Mutating a nanobody against an Azospirillum mobilization protein

The target is a mobilization protein from Azospirillum, possibly a single domain of it: MTITESFVDDWLVSLSDGDLGQRRRAAEQRLARSQQVLARLNMDQRKIETRRKIVLGAAVLTAARGDSEFRDRLHAVLNEAVTAPRDRALLGLAPLLAGAGDNGGANA

The binder is a nanobody, numbered sequentially along its chain, and starts as: QVQLQESGGGLVQPGGSLRLSCAASGRILREYGTSWFRQAPGKEREFVAVANFILQSEFYADSVQGRFTVSRDDAKNTVYLQMNSLKPEDTAVYYCAIAPLDEDDDPSVYWGQGTQVTVSA

A model of the two together, with the target as the first chain:
Amino acid sequence: MTITESFVDDWLVSLSDGDLGQRRRAAEQRLARSQQVLARLNMDQRKIETRRKIVLGAAVLTAARGDSEFRDRLHAVLNEAVTAPRDRALLGLAPLLAGAGDNGGANA
Amino acid sequence: QVQLQESGGGLVQPGGSLRLSCAASGRILREYGTSWFRQAPGKEREFVAVANFILQSEFYADSVQGRFTVSRDDAKNTVYLQMNSLKPEDTAVYYCAIAPLDEDDDPSVYWGQGTQVTVSA
């Protein structure tokens, strides 16, 4: 009887919403929890990396306060390495001009 | 809105001195890097000097090092460029500039109108 094969298939799919459906949802919940843990770990890593940069910057600026030769070297490094206009403004560097001269880093 | 006005240019003999002023309205210069640039006829605008508020120091192009000095008067919201031992190659229009950091991600550079410096015998 083809009805029995079709009904049995439908009935087996209905049972899948029972036990197998519950097991599938449980597995999906475990996956979601693992993804949430990874996202949190990634956020924590970014926070630590940001804090490292802040501590490094503060130490460098403290050292620069009392050493004019170091301030000159620090400026030269920043002027060459920092090219984004927003970051240059943030650090008080001169703006870069298109086609500006080729003297060291500034190209301003 | 910010407006920058340079002044103090003029005609001077080689070896002479001039002091340029950059006065600002709308923004407090102490909170920004204030830069000086110059442009000679037929040449590209070039960096001259910057007063850096983070490093609390001033930096200069090699061509003017030891001859030019930047200073400021915060009460007048004005930055100065003292130019000593002037040479004919210092002849240019001098501009001051700031690049305030607004909330947008697209900072704008504000330029003054420029002041002419001419060094000629």

All structures here are predicted, and every binding outcome is computed from their interfaces rather than measured.

Consider the binder mutations G33E/L55V. G33 in CDR1 grazes target G92, and L55 in CDR2 rests against target H75. The pair is predicted to weaken binding greatly, and the starting design remains the incumbent, the best so far. No reliable pose emerges. Glutamate may crowd a tight spot, and valine may fall short of the histidine, but their effects cannot be separated.

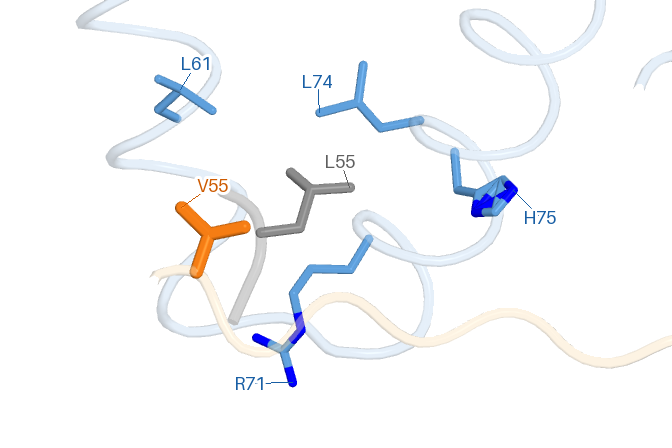
L55V laid onto the earlier pose beside target L61, R71, L74 and H75, with the old side chain gray, the new one orange and target residues blue. In every panel, a dashed line is a polar contact in that particular model; a bond that most other predictions lack is treated as absent in the text.

The variant L55F/F59S alters two CDR2 residues that lie against target H75. With these mutations, predicted affinity falls sharply, and the model cannot place the binder with confidence. A rigid ring at 55 and the loss of a ring at 59 could each spoil the fit around the histidine.

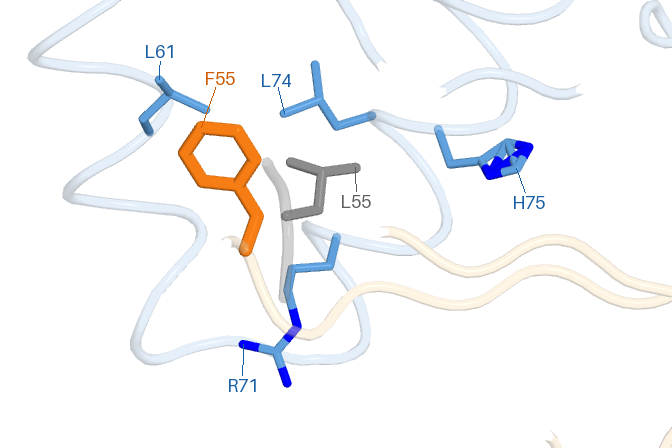
L55F laid onto the earlier pose, with target L61, R71, L74 and H75.

S57W replaces a CDR2 serine that only brushes target R71. This variant is predicted to bind far worse, and it has no dependable pose. The small serine probably occupies a space that cannot hold an indole ring.

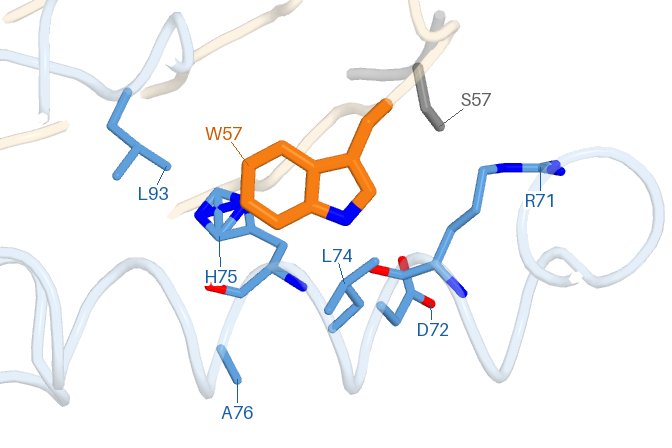
S57W laid onto the earlier pose, with target R71, D72, L74, H75, A76 and L93.

F53L changes the CDR2 ring that lies on target G92. The expected effect on affinity is detrimental. Leucine makes no steady contact, the binder shifts, and its L101 comes away from target R86 and L90. Glycine leaves the backbone exposed, and a flat ring may cover it better than a branched side chain does.

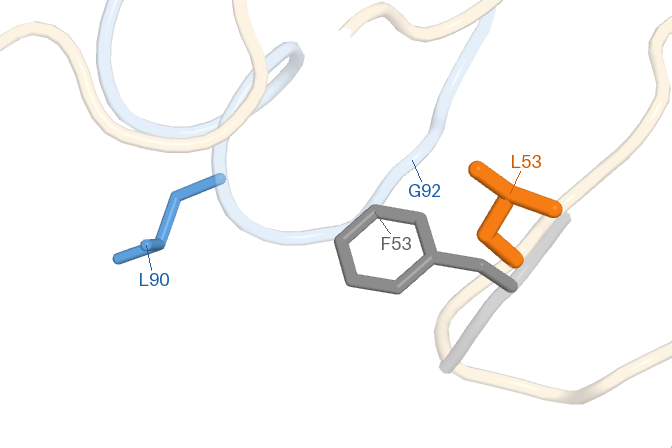
F53L with target L90 and G92.

Consider P107M, in CDR3, where the proline sits against target P85 and R86. It tends to leave predicted binding alone and is not adopted. Methionine keeps those contacts and also reaches target A89. The extra contact may be offset by the loss of proline's rigidity.

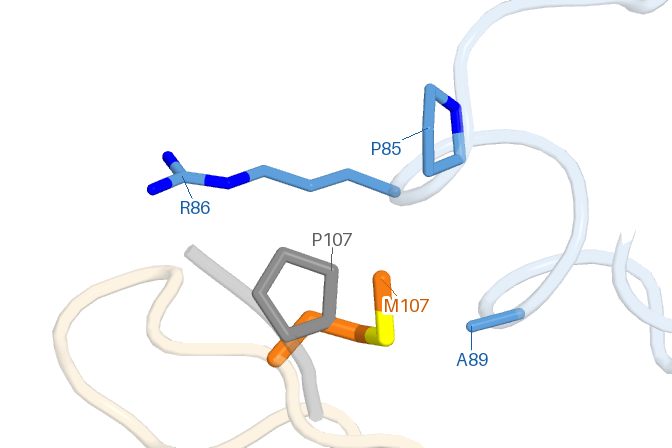
P107M with target P85, R86 and A89.

L29P alters a CDR1 residue with no steady hold on the target. With this mutation, computed affinity drops steeply and the pose becomes uncertain. Contacts do not explain the result, though proline may distort the loop or remove a leucine that supports it.

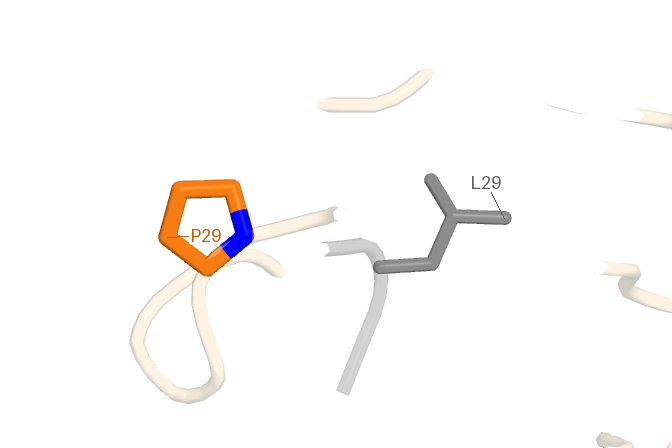
L29P laid onto the earlier pose, with no target residue near enough to draw.

F53G/L55F changes the CDR2 residues that meet target G92 and H75, respectively. This variant is modelled as a much poorer binder, with no trustworthy pose. Losing the ring at 53 fits the earlier setback with leucine, but the added bulk at 55 may also contribute.

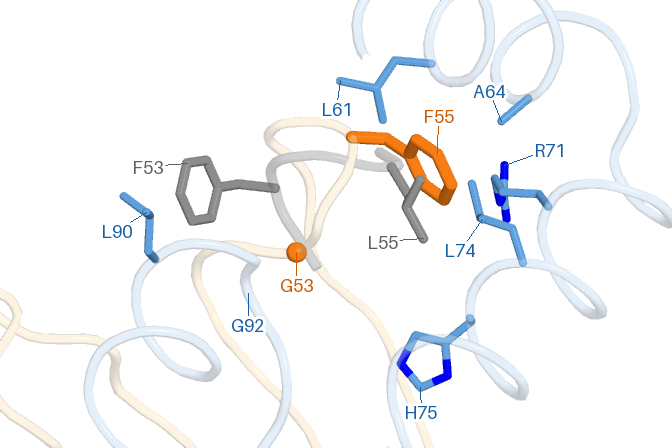
F53G and L55F with target L61, A64, R71, L74, H75, L90 and G92.

N52I/S57P also falls in CDR2. N52 hydrogen-bonds to the backbone of target L91 and G92 and nestles against G92, while S57 skims target R71. The expected effect on affinity is strongly detrimental, and no convincing complex forms. Isoleucine cannot make the side-chain hydrogen bonds and proline constrains the loop, so either could be responsible.

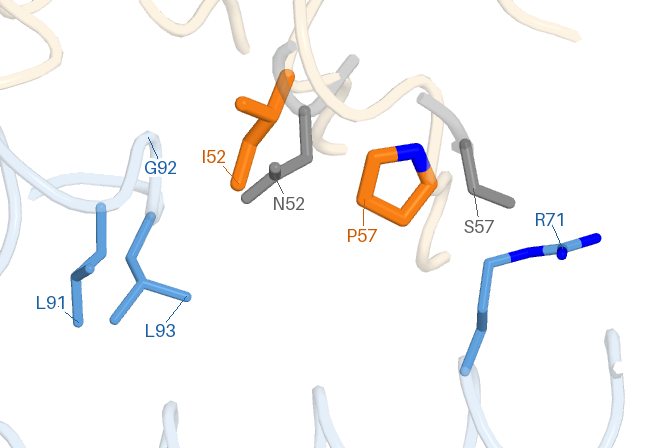
N52I and S57P laid onto the earlier pose, with target R71, L91, G92 and L93.

Consider P100S/D105G, in CDR3, where P100 has no steady target contact and D105 just reaches target R86. The pair improves predicted binding and becomes the incumbent. S100 lightly touches target A89, and the backbone of G105 hydrogen-bonds to target R86.

The pose shifts as well. Binder N52 trades its packing on target G92 for H75, and binder F37 leaves target A94. Binder L55 gains a backbone hydrogen bond to target R71 and a contact with L74. A more flexible CDR3 may let the whole binder settle differently, although neither mutation can take the credit alone.

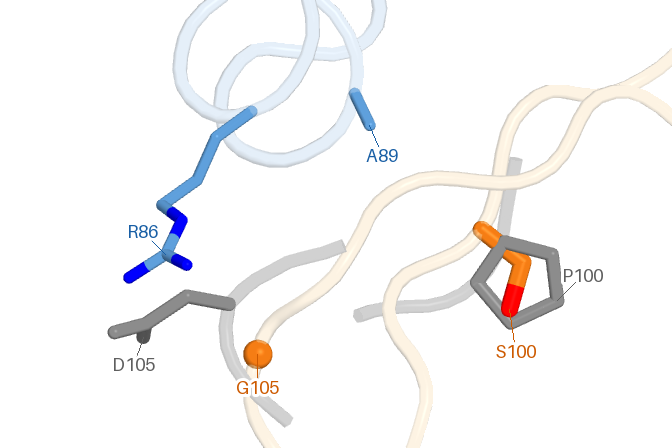
P100S and D105G with target R86 and A89.

S57G/A99S is made on this new incumbent, where S57 lies against target H75 and hydrogen-bonds to it and to D72, and A99 in CDR3 touches target A89. With these mutations, predicted affinity stays about where it was, so neither is kept. S99 still meets target A89, while G57 only grazes R71. The binder moves, losing the L55 bond to target R71, but its F37, N52 and I54 gain contacts with target A94, G92 and L61, respectively, which may compensate.

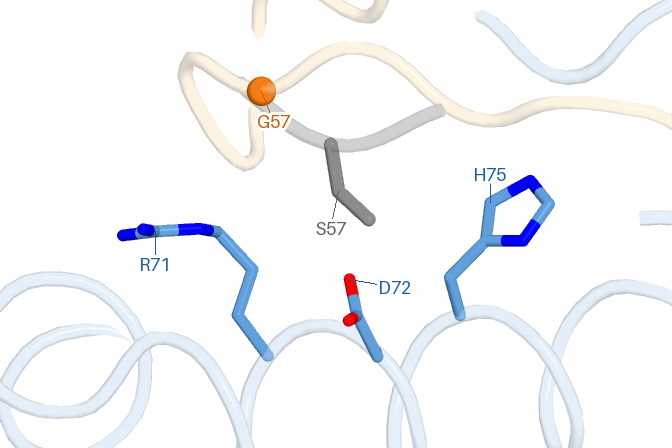
S57G with target R71, D72 and H75.

G33L adds a side chain to the CDR1 glycine that skims target G92. This variant is predicted to bind far worse, and no credible pose is found. Together with the earlier variant containing G33E, it suggests that the position has little room or needs a backbone shape that favors glycine.

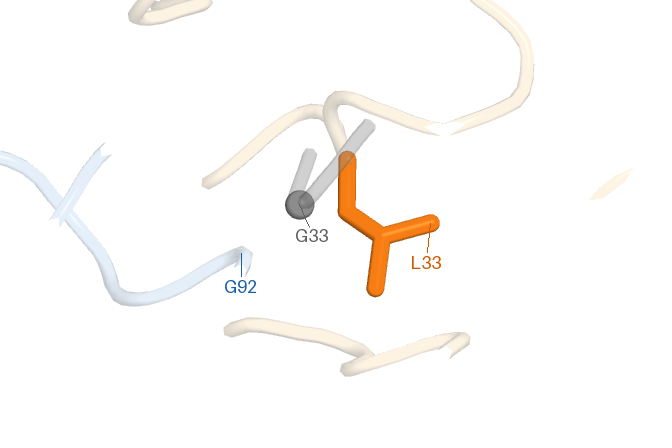
G33L with target G92.

S57G, now alone, removes the hydroxyl that bonds to target D72 and H75. Little effect on affinity is expected, and the serine stays. Glycine again just reaches target R71. Binder L55 loses its bond to R71 and binder F59 leaves target A76, while binder S35 and F37 settle on target A94 and binder I54 on L61. The serine's hydrogen bonds appear exchangeable for packing elsewhere, so small size may matter more here than polarity.

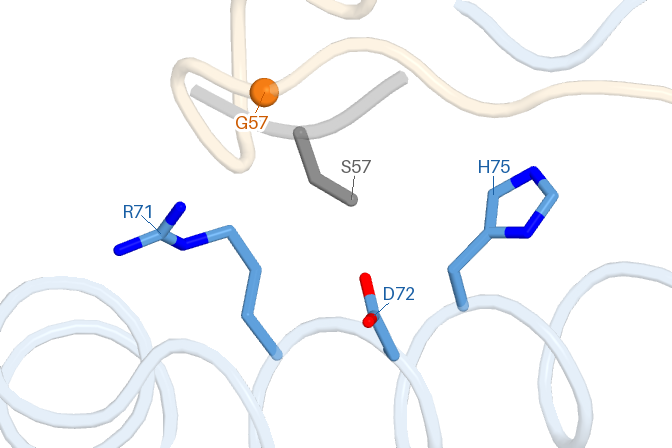
S57G with target R71, D72 and H75.

Consider L101K, in CDR3, where the leucine lies across target R86, A89 and L90. It tends to worsen predicted binding and is set aside. Lysine finds no steady partner, and in the shifted pose binder L55 loses target R71 and L74, despite gains elsewhere around target A94. A positive charge probably suits neither the nonpolar patch nor the neighboring arginine.

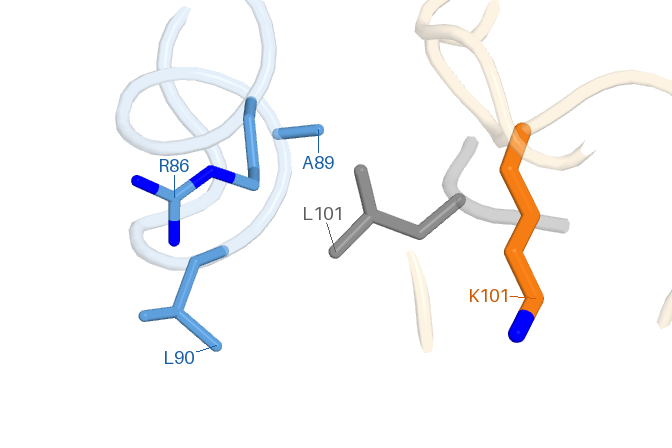
L101K with target R86, A89 and L90.

D104N neutralizes a CDR3 aspartate in glancing contact with target R86. With this mutation, computed affinity holds roughly level, and the incumbent stands. Asparagine makes no steady contact, which suggests that the aspartate's charge was contributing little.

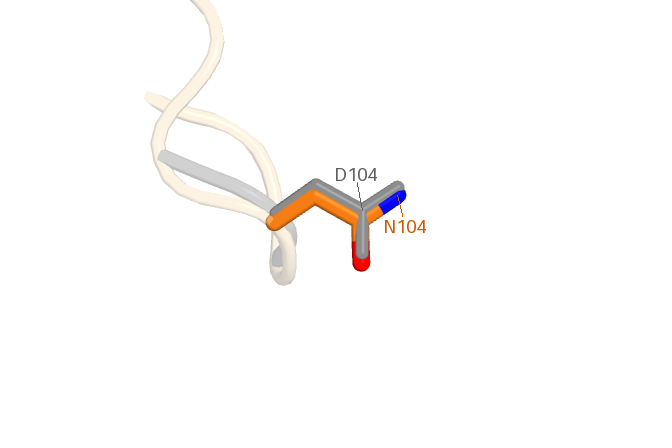
D104N, with no target residue near enough to draw.

E31P changes a CDR1 glutamate that has no steady target contact. This variant is predicted to bind better and becomes the incumbent. The proline has no lasting contact either, but the pose shifts. Binder Y32 now meets target L90, binder S35 meets A94, and binder N52 returns from H75 to G92, while binder F53 and F59 release target G92 and N79, respectively. The benefit seems indirect, perhaps because proline shapes CDR1 to present the adjacent tyrosine.

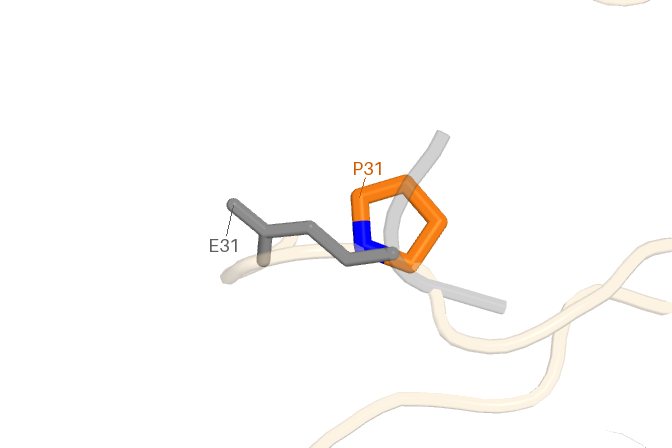
E31P, with no target residue near enough to draw.

N52D puts a charge on the CDR2 residue that hydrogen-bonds to the backbone of target L91 and G92. The expected effect on affinity is severely detrimental, and the mutation is dropped. The model finds no secure pose. Aspartate has nearly the shape of asparagine but cannot donate a side-chain hydrogen bond to a backbone carbonyl. Isoleucine, in the earlier N52I/S57P variant, lacks that ability too.

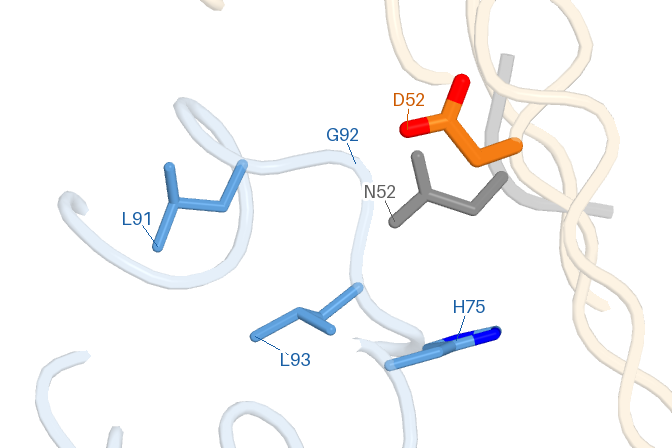
N52D laid onto the earlier pose, with target H75, L91, G92 and L93.

The best design overall carries E31P/P100S/D105G. It is predicted to bind far better than the start, with moderate confidence in its interface: QVQLQESGGGLVQPGGSLRLSCAASGRILRPYGTSWFRQAPGKEREFVAVANFILQSEFYADSVQGRFTVSRDDAKNTVYLQMNSLKPEDTAVYYCAIASLDEDGDPSVYWGQGTQVTVSA

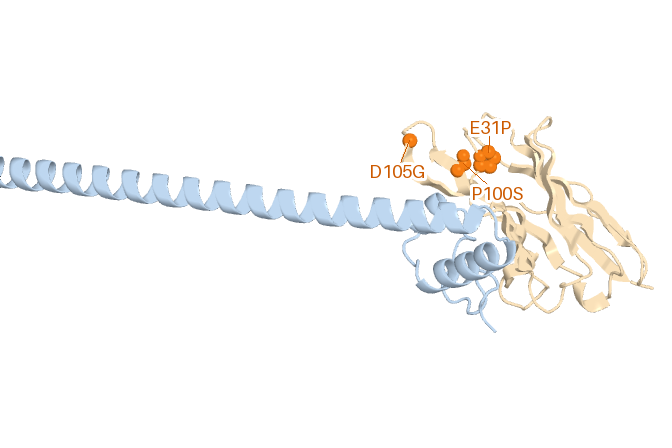
The final complex, with the target pale blue, the binder pale orange and the side chains that differ from the start as orange spheres.

Against this target, the predictions favor a largely nonpolar surface with a few well-placed hydrogen bonds. The target loop from G92 to L97 is central. Binder N52 bonds to the backbone of target L91 and G92 and appears to need its neutral amide, with glycine nearby at binder position 33. Binder S35, F37, R45, F47, V50, V109 and W111 cover target A94, P95 and L97, though none of them was varied.

Along the target stretch from R71 to A76, the models favor a small residue at binder position 57, flanked by L55 and F59, which were changed only in pairs. Target R86, A89 and L90 take nonpolar packing from binder Y32, A99 and P107, with serine tolerated at 99 and methionine at 107. Binder F53 and L101 also seem worth keeping, although neither is a steady contact in the final model.

The predictions argue against bulk at binder positions 33 and 57, negative charge at 52, positive charge at 101 and proline at 29. They favor proline at 31 and the pairing of S100 with G105, changes that probably work through the shape of the loops.